# Reading a nanobody interface, one side chain at a time

## The starting design

The starting design was a nanobody (VHH), a single antibody domain, set against a loop and two helices of its target, a nuclear transport factor 2 family protein from Actinomycetota.

Target sequence: MPEPHPFRRAAESKDLELLRETLREDVVLHSPILFRGFEDRDVVAAVLTHVIAVFEDFRYLDEVVDGSTVVLRFKAMVGDRELEGIDLLELDADGKVAELTVFMRPLSAVNRFNERMIERFQASPPTAASPL

Starting nanobody: QVQLQESGGGLVQAGGSLRLSCAASGSISNFDFAGWYRQAPGKQREFVAISLYGLKAYAGSVKGRFTISRDNAKNTVYLQMNSLEPEDTAVYYCNVANDENDYWGQGTQVTVSA

Computed backbone of the complex, before any changes:
């Protein structure tokens, strides 16, 4: 049955609650920028929320499925720069995303993306620690 | 080349507080990623907290109780742990990373008694 993976549908529709539900509790996200991955469903969902906000005109162009591996090719704009990338999903037995690796090109667009992500991270208030 | 050393662990009663310190042997100002992880006996290592460019994020089980911070002038990363529960018992490891390197401490034991 050739329906899009739920992750694809959630990301394209910008349905953040659905997107979070596609992720395994201990999901790992490997960004195209950092050596360390992001871990934990709520952390990864929060990072992806920032990604969705940075990307303009985001769309998936291709979906390739091989067993528990799903490859989604996409295009987007960051400001006036076009980028292209791949979301590599590894699924668990329940069909949840256990690992997500993101690859992107060209370098100048990746650099613009990184600048926008850094700005958003710097502007984020700390997750509220309870008042002392 | 940076070496990390955690301290501040120990035995504490449930409801208590501890502050963990992770002292680096050199500058950490070039390591935008800082994190804390933990491993209980017989369990896999799990994520606790990260700091990245001002973003601070926490595992659901510690959110609202733990706070990550860093002091680049002292080359130190901290984890403030409040309202500790027996389930927080583990060895705690600090981590700093950037786009090239990934350094880990040796760990400090935290034991929370009922």
């Amino acid at each position: 049955m050739p329906e899009p993976h739920p992750f694809r549908r959630a990301a394209e529709s910008k349905d953040l609650e659905l997107l979070r539900e596609t992720l395994r509790e201990d999901v790992v996200l490997h960004s195209p920028i950092l050596f360390r991955g992001f871990e934990d469903r709520d952390v990864v969902a929060a990072v992806l929320t920032h990604v969705i906000a940075v990307f303009e005109d985001f769309r998936y162009l291709d979906e390739v499925v091989d067993g528990s591996t799903v490859v989604l090719r996409f295009k987007a704009m960051v400001g006036d720069r076009e980028l292209e990338g791949i979301d590599l999903l590894e699924l668990d037995a329940d069909g949840k995303v256990a690992e997500l690796t993101v690859f992107m090109r060209p370098l100048s667009a990746v650099n613009r993306f990184n600048e926008r992500m850094i700005e958003r991270f710097q502007a984020s208030p700390p997750t509220a620690a309870s008042p002392l | 080349q940076v070496q990390l050393q955690e301290s501040g662990g120990g035995l504490v009663q449930a409801g208590g507080s501890l502050r963990l310190s992770c002292a680096a042997s050199g500058s950490i100002s070039n390591f935008d990623f800082a994190g804390w992880y933990r491993q209980a006996p017989g369990k896999q290592r799990e994520f606790v907290a990260i700091s990245l460019y001002g973003l601070k994020a926490y595992a659901g089980s510690v959110k609202g109780r733990f706070t990550i911070s860093r002091d680049n002038a002292k080359n130190t990363v901290y984890l403030q742990m409040n309202s500790l529960e027996p389930e927080d018992t583990a060895v705690y490891y600090c981590n700093v990373a950037n786009d090239e390197n990934d350094y880990w401490g040796q760990g400090t034991q935290v034991t929370v008694s009922a």

Residues are numbered sequentially along each chain, without an antibody numbering scheme. All structures and outcomes were computed, with the effect of each mutation inferred from a prediction of the complex, and none was measured.

The binder's three complementarity-determining regions (CDRs) and part of its framework touched the target. In CDR2, Ile50, Leu52, Tyr53, Leu55 and Ala57 covered a hydrophobic surface formed by the target's Leu34, Phe38, Val43, Ile118 and Phe121. The target's Arg36 lay among the binder's Phe33, Ala97, Asp102 and Trp104, forming a salt bridge with Asp102. From the framework, Phe47 rested on the target's Glu39, Asp40 and Val43, while Arg45 paired with Glu39 and sat near the like-charged Arg36.

Each variant carried one mutation and was compared with the template, meaning the best design up to that point.

## CDR2 and the edge of CDR3

The first variant was Y53L, and predicted binding deteriorated sharply relative to the template. In CDR2, Tyr53 had lain against the target's helical residues Ile118 and Phe121. With leucine there, no reliable pose emerged. Leucine is hydrophobic but lacks a broad, flat ring, so hydrophobicity alone was apparently insufficient.

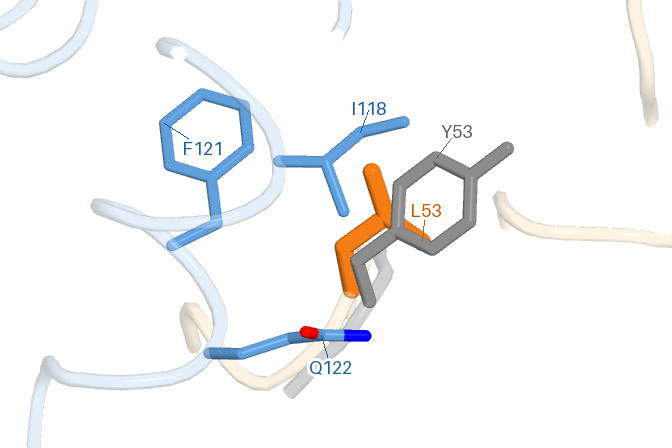
Y53L beside the target's Ile118, Phe121 and Gln122, with the old side chain in gray, the new one in orange and target residues in blue. Throughout, dashed lines are the polar contacts of just the one model drawn; the discussion ignores those that don't recur across predictions.

The binder was next changed by D99A, with no net effect on predicted binding. Asp99 in CDR3 had only grazed the target's Ile33 and Phe35. Alanine brushed those two and Leu34, while the binder's Phe33 picked up a contact with the target's Phe38. The carboxylate seemed to contribute little beside these nonpolar loop residues.

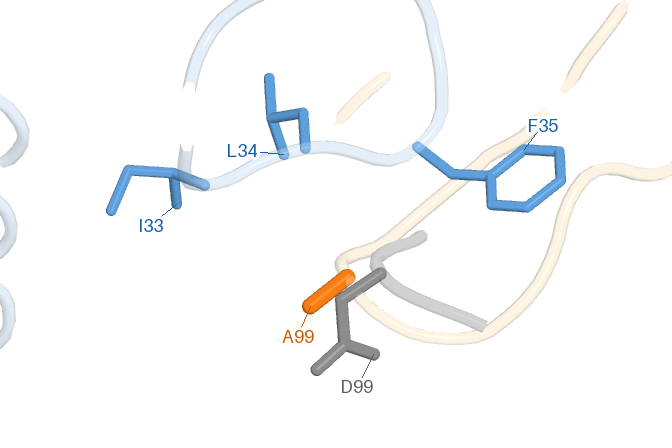
D99A with the target's Ile33, Leu34 and Phe35.

Y53N in the binder was expected to lower affinity for the target. Asparagine still touched the target's Ile118 and Phe121, and its backbone formed a hydrogen bond with that of Gln122. Elsewhere, the binder's Phe47 lost contact with the target's Glu39, and its Leu55 lost a backbone hydrogen bond to Phe121. A small polar amide probably covered the hydrophobic patch less well than the ring had, even while touching the same residues.

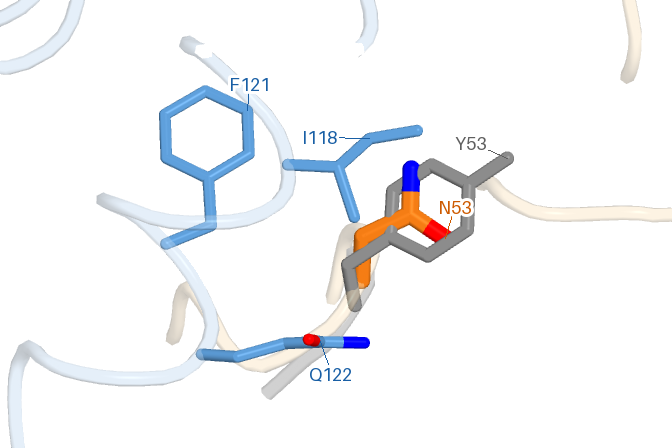
Y53N with the target's Ile118, Phe121 and Gln122.

Y53G made predicted binding much weaker. Glycine removed the side chain that had met the target's Ile118 and Phe121, and the binder could no longer be placed with confidence. Leucine, asparagine and glycine had all fallen short of tyrosine, which suggested that a large aromatic surface suited this position. Tyr53 stayed.

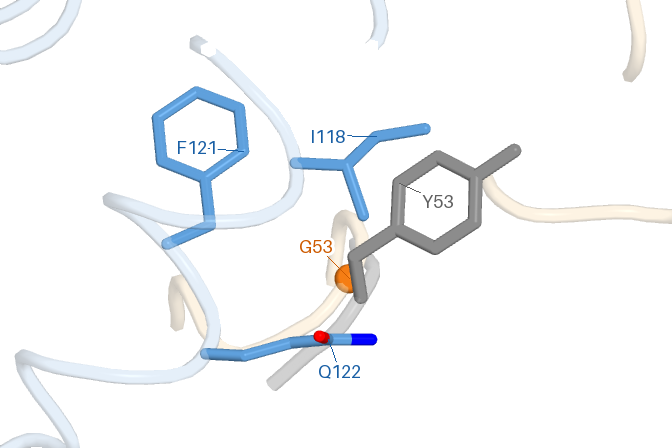
Y53G shown against the target's Ile118, Phe121 and Gln122.

Once K56M was made, the modelled interaction was about as strong as the template's. Lys56 in CDR2 had skimmed Pro126 and Thr127 in the target's tail, and methionine skimmed Ala129 instead. The backbone hydrogen bond between the binder's Leu55 and the target's Phe121 disappeared without evident cost. Neither that bond nor the lysine's charge appeared essential, and the starting design remained the template.

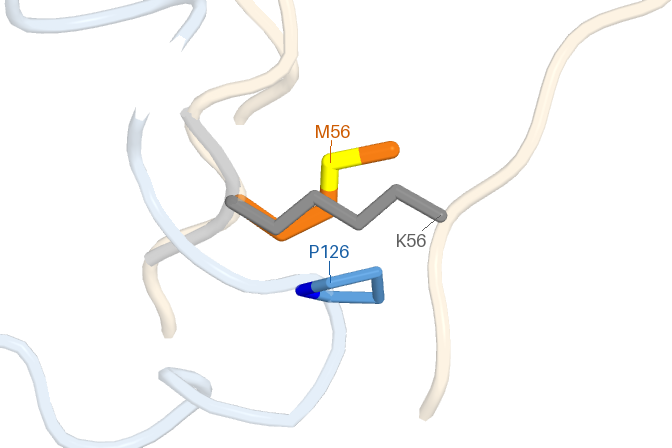
K56M near the target's Pro126.

## In and around the Arg36 site

D102G was expected to weaken binding severely. Asp102 in CDR3 had pressed against the target's Phe35 and Arg36 and made a salt bridge with the arginine. The glycine variant yielded no dependable pose. Losing the charge partner was a likely cause, although glycine also removes packing and loosens a backbone. The contrast with Asp99 was instructive: two aspartates in one loop could differ greatly in importance, depending on what each faced.

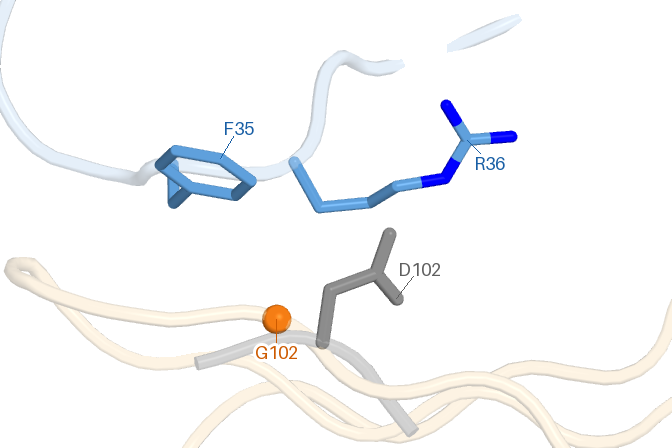
D102G with the target's Phe35 and Arg36.

With D32P, predicted binding improved over the template. Neither aspartate nor proline at this CDR1 position made a persistent contact with the target, so contacts did not explain the gain. Proline restricts the backbone and may have steadied the loop in a useful shape, but that remained a conjecture. This variant became the template.

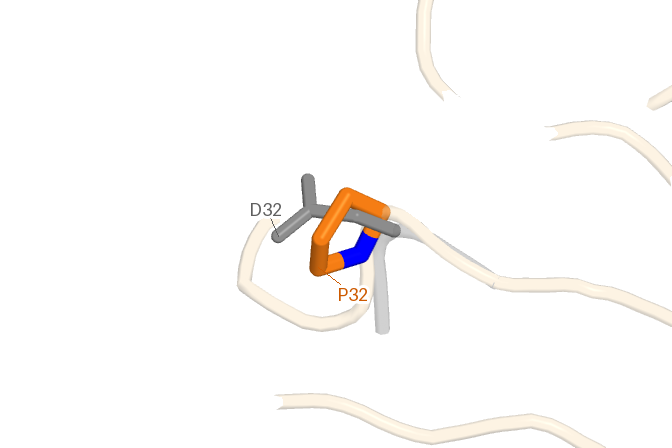
D32P in the binder, with no target residue close enough to be drawn.

The new template was changed by N95W, and a large impairment of predicted binding followed. Asn95, at the base of CDR3, had packed against the target's Arg36, whereas tryptophan hardly reached it and the pose shifted. The binder's Ile50 moved from the target's Phe38 to Val43, its Leu52 left Leu34, and its Asn98 lost a backbone hydrogen bond to Phe35. New contacts, from the binder's Phe33 to Leu34 and from its Gly60 backbone to Asp42, did not compensate. The indole was probably too bulky for the original arrangement.

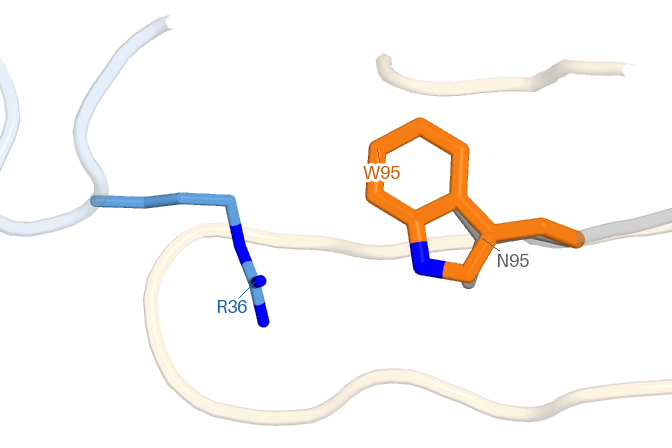
N95W near the target's Arg36, with the old binder superimposed on the new pose.

A97H in the binder was expected to reduce affinity greatly. Like alanine, histidine at this CDR3 position touched the target's Arg36, but its neighbours suffered. Asn98 lost its backbone hydrogen bond to the target's Phe35, and Asp102 no longer packed against Arg36, although the binder's Tyr53 gained a contact with Gln122. As at position 95, a larger side chain seemed to disturb the close fit between CDR3 and the target's loop.

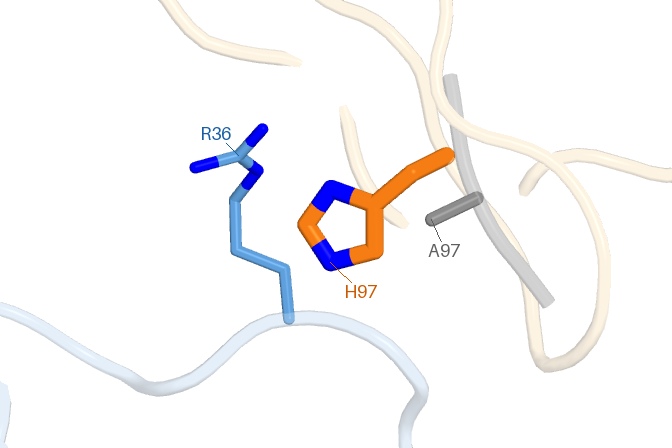
A97H beside the target's Arg36.

## The flank of CDR2 and the target's loop

A57E made predicted binding no different. Ala57 in CDR2 had touched the target's Val43, and the longer glutamate reached Ala46 as well. The binder's Ile50 also gained a contact with Val43, and its Tyr58 with Thr127. Glutamate's methylene groups could lie along the helix, but its charge found no salt-bridge partner, which may be why the additional contacts brought no benefit.

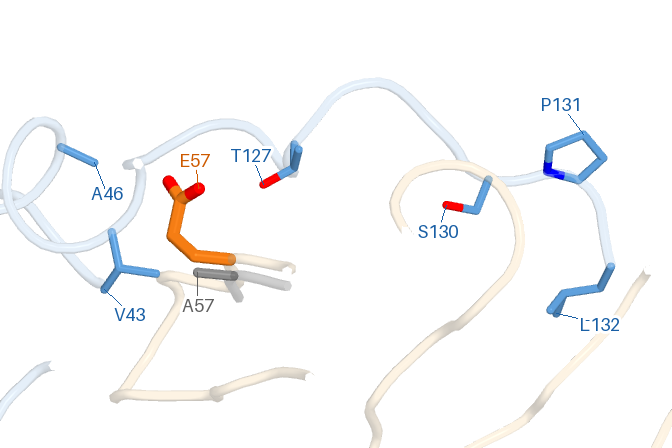
A57E among the target's Val43, Ala46, Thr127, Ser130, Pro131 and Leu132.

After Y58F was introduced, the computed interaction was essentially preserved. Tyr58 in CDR2 had made only glancing contact with the target's Ala128 and Pro131, and phenylalanine made no lasting contact at all. The binder's Phe33 gained one with the target's Leu34. The hydroxyl appeared dispensable, and neither this mutation nor A57E was carried forward.

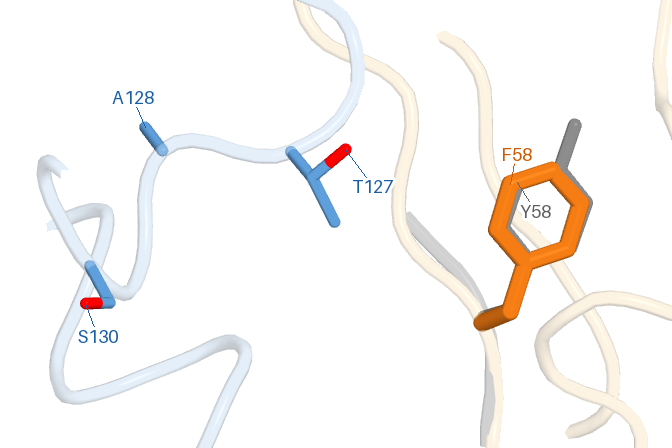
Y58F near the target's Thr127, Ala128 and Ser130.

N98D was expected to weaken binding. Asn98 in CDR3 had formed a backbone-to-backbone hydrogen bond with the target's Phe35, and aspartate kept it, so the contacts did not account for the decline. The two side chains are almost the same shape. One possibility was that a negative charge was unwelcome near the target's nonpolar Leu34, or within an already acidic CDR3.

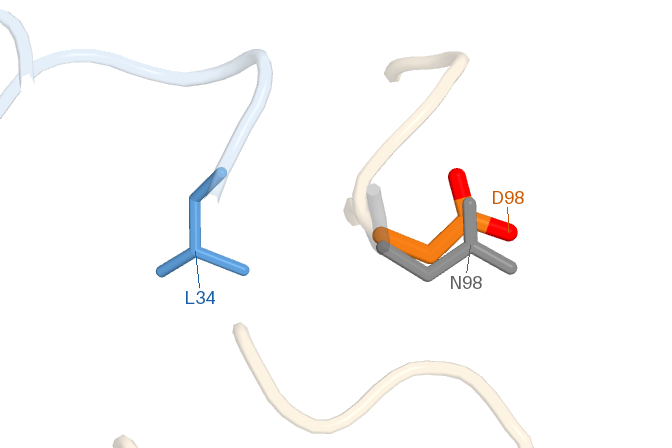
N98D beside the target's Leu34.

For I50D, predicted binding fell far below that of the template. Ile50 in CDR2 had rested on the ring of the target's Phe38, and the aspartate variant gave no trustworthy pose. Burying a carboxylate against a hydrophobic surface strips away its water without supplying a polar partner, which plausibly explained the loss. The template still differed from the start only by D32P.

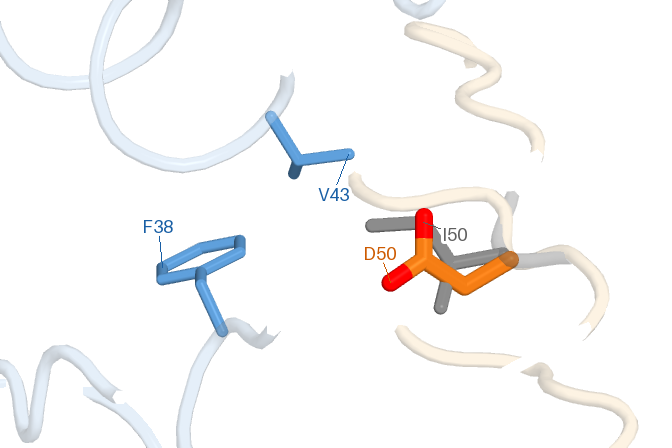
I50D with the target's Phe38 and Val43, the variant superimposed on the earlier design's pose.

## The surface around Phe38 and Phe121

The binder was then changed by F33M, and predicted binding was enhanced. In the template, Phe33 of CDR1 had packed against the target's Arg36. Methionine kept that contact and added Phe38. Its flexible, unbranched chain may have fitted between the two better than a rigid ring. Phe33 had also reached Phe38 in the D99A variant without an overall gain, so the quality of the fit probably mattered more than the contact alone. F33M joined D32P in the template.

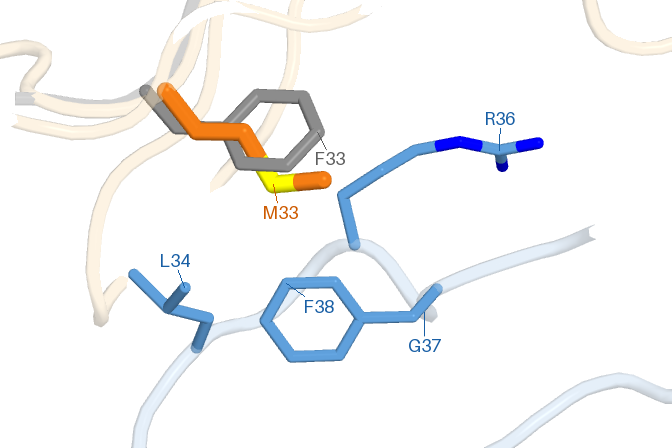
F33M with the target's Leu34, Arg36, Gly37 and Phe38.

L55W in the binder was expected to raise affinity for the target. Leu55 in CDR2 had packed only against the target's Phe121, whereas tryptophan spanned Ala46, Val47, Phe121 and Ser124, linking the two helices. The binder's framework Tyr37 also gained a hydrogen bond to the target's Arg36. The indole probably filled a largely hydrophobic space that leucine had left open. Tryptophan thus seemed to find room here that it had lacked at position 95, and the mutation was kept in the template.

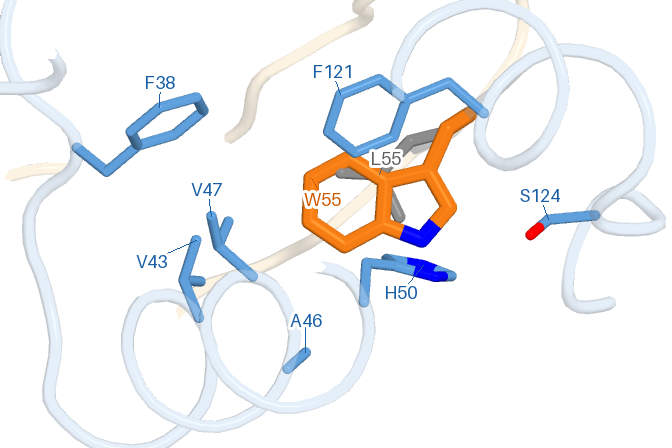
L55W among the target's Phe38, Val43, Ala46, Val47, His50, Phe121 and Ser124.

## The tip of CDR3

E100R left predicted binding about the same. Glutamate and arginine each made only fleeting contact with the target's Phe35. Tolerance of a full charge reversal suggested that this side chain faced mostly solvent, and the template was unchanged.

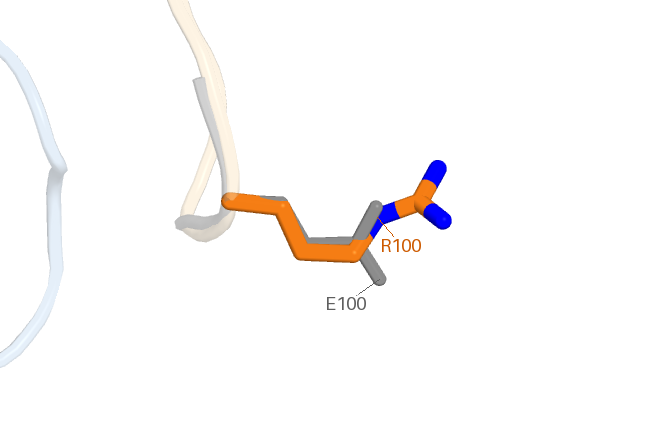
E100R in the binder, with no target residue near enough to appear.

Once N101T was made, the modelled interaction held at roughly the template's level. Asparagine and threonine, both small and polar, merely brushed the target's Phe35. The hydrogen bond from the binder's Tyr37 to the target's Arg36 vanished without a clear penalty, hinting that the earlier gain from L55W owed more to packing than to that bond. N101T was not retained.

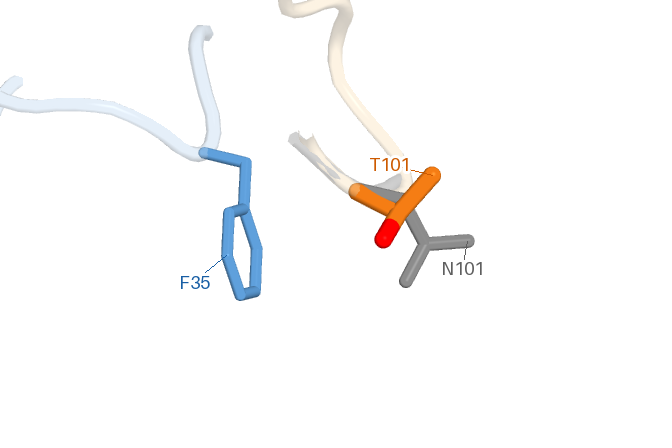
N101T near the target's Phe35.

## The assembled interface

The best design overall carried D32P, F33M and L55W. It was predicted to bind far better than the starting design, and its interface was modelled with confidence.

Final nanobody: QVQLQESGGGLVQAGGSLRLSCAASGSISNFPMAGWYRQAPGKQREFVAISLYGWKAYAGSVKGRFTISRDNAKNTVYLQMNSLEPEDTAVYYCNVANDENDYWGQGTQVTVSA

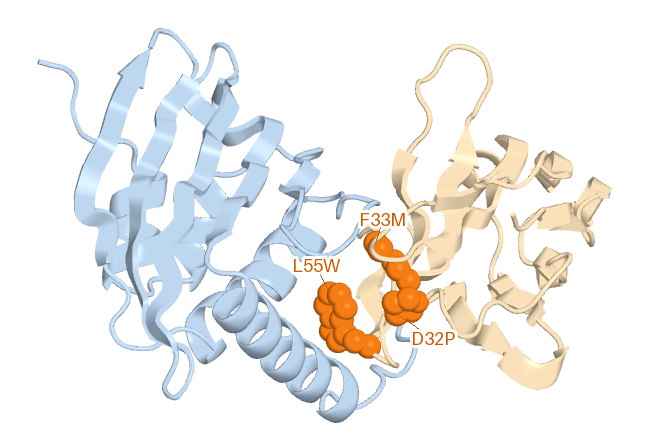
The whole final complex, with the target in pale blue, the binder in pale orange and the side chains that differ from the start as orange spheres.

## What this target wants from a binder

The predictions favored broad hydrophobic coverage from CDR2. That meant a nonpolar Ile50 on the target's Phe38, an aromatic Tyr53 on Ile118 and Phe121, and a large Trp55 reaching from Phe121 to Ala46 and Val47. The binder's Leu52, Phe47 and Trp104 also lined the interface, but were never varied.

Around the target's Arg36, the predictions favored an acidic partner at binder position 102, compact residues at 95 and 97, and a flexible methionine at 33 that also met Phe38. Neutral Asn98 was preferred to aspartate beside the target's loop, and Pro32 helped without steady contact. Binder positions 56, 57, 58, 99, 100 and 101 tolerated the substitutions tried but gained nothing from them.

The changes to avoid, on these predictions, were a negative charge at 50 or 98, a smaller nonaromatic residue at 53, loss of the Asp102 side chain, and added bulk at 95 or 97.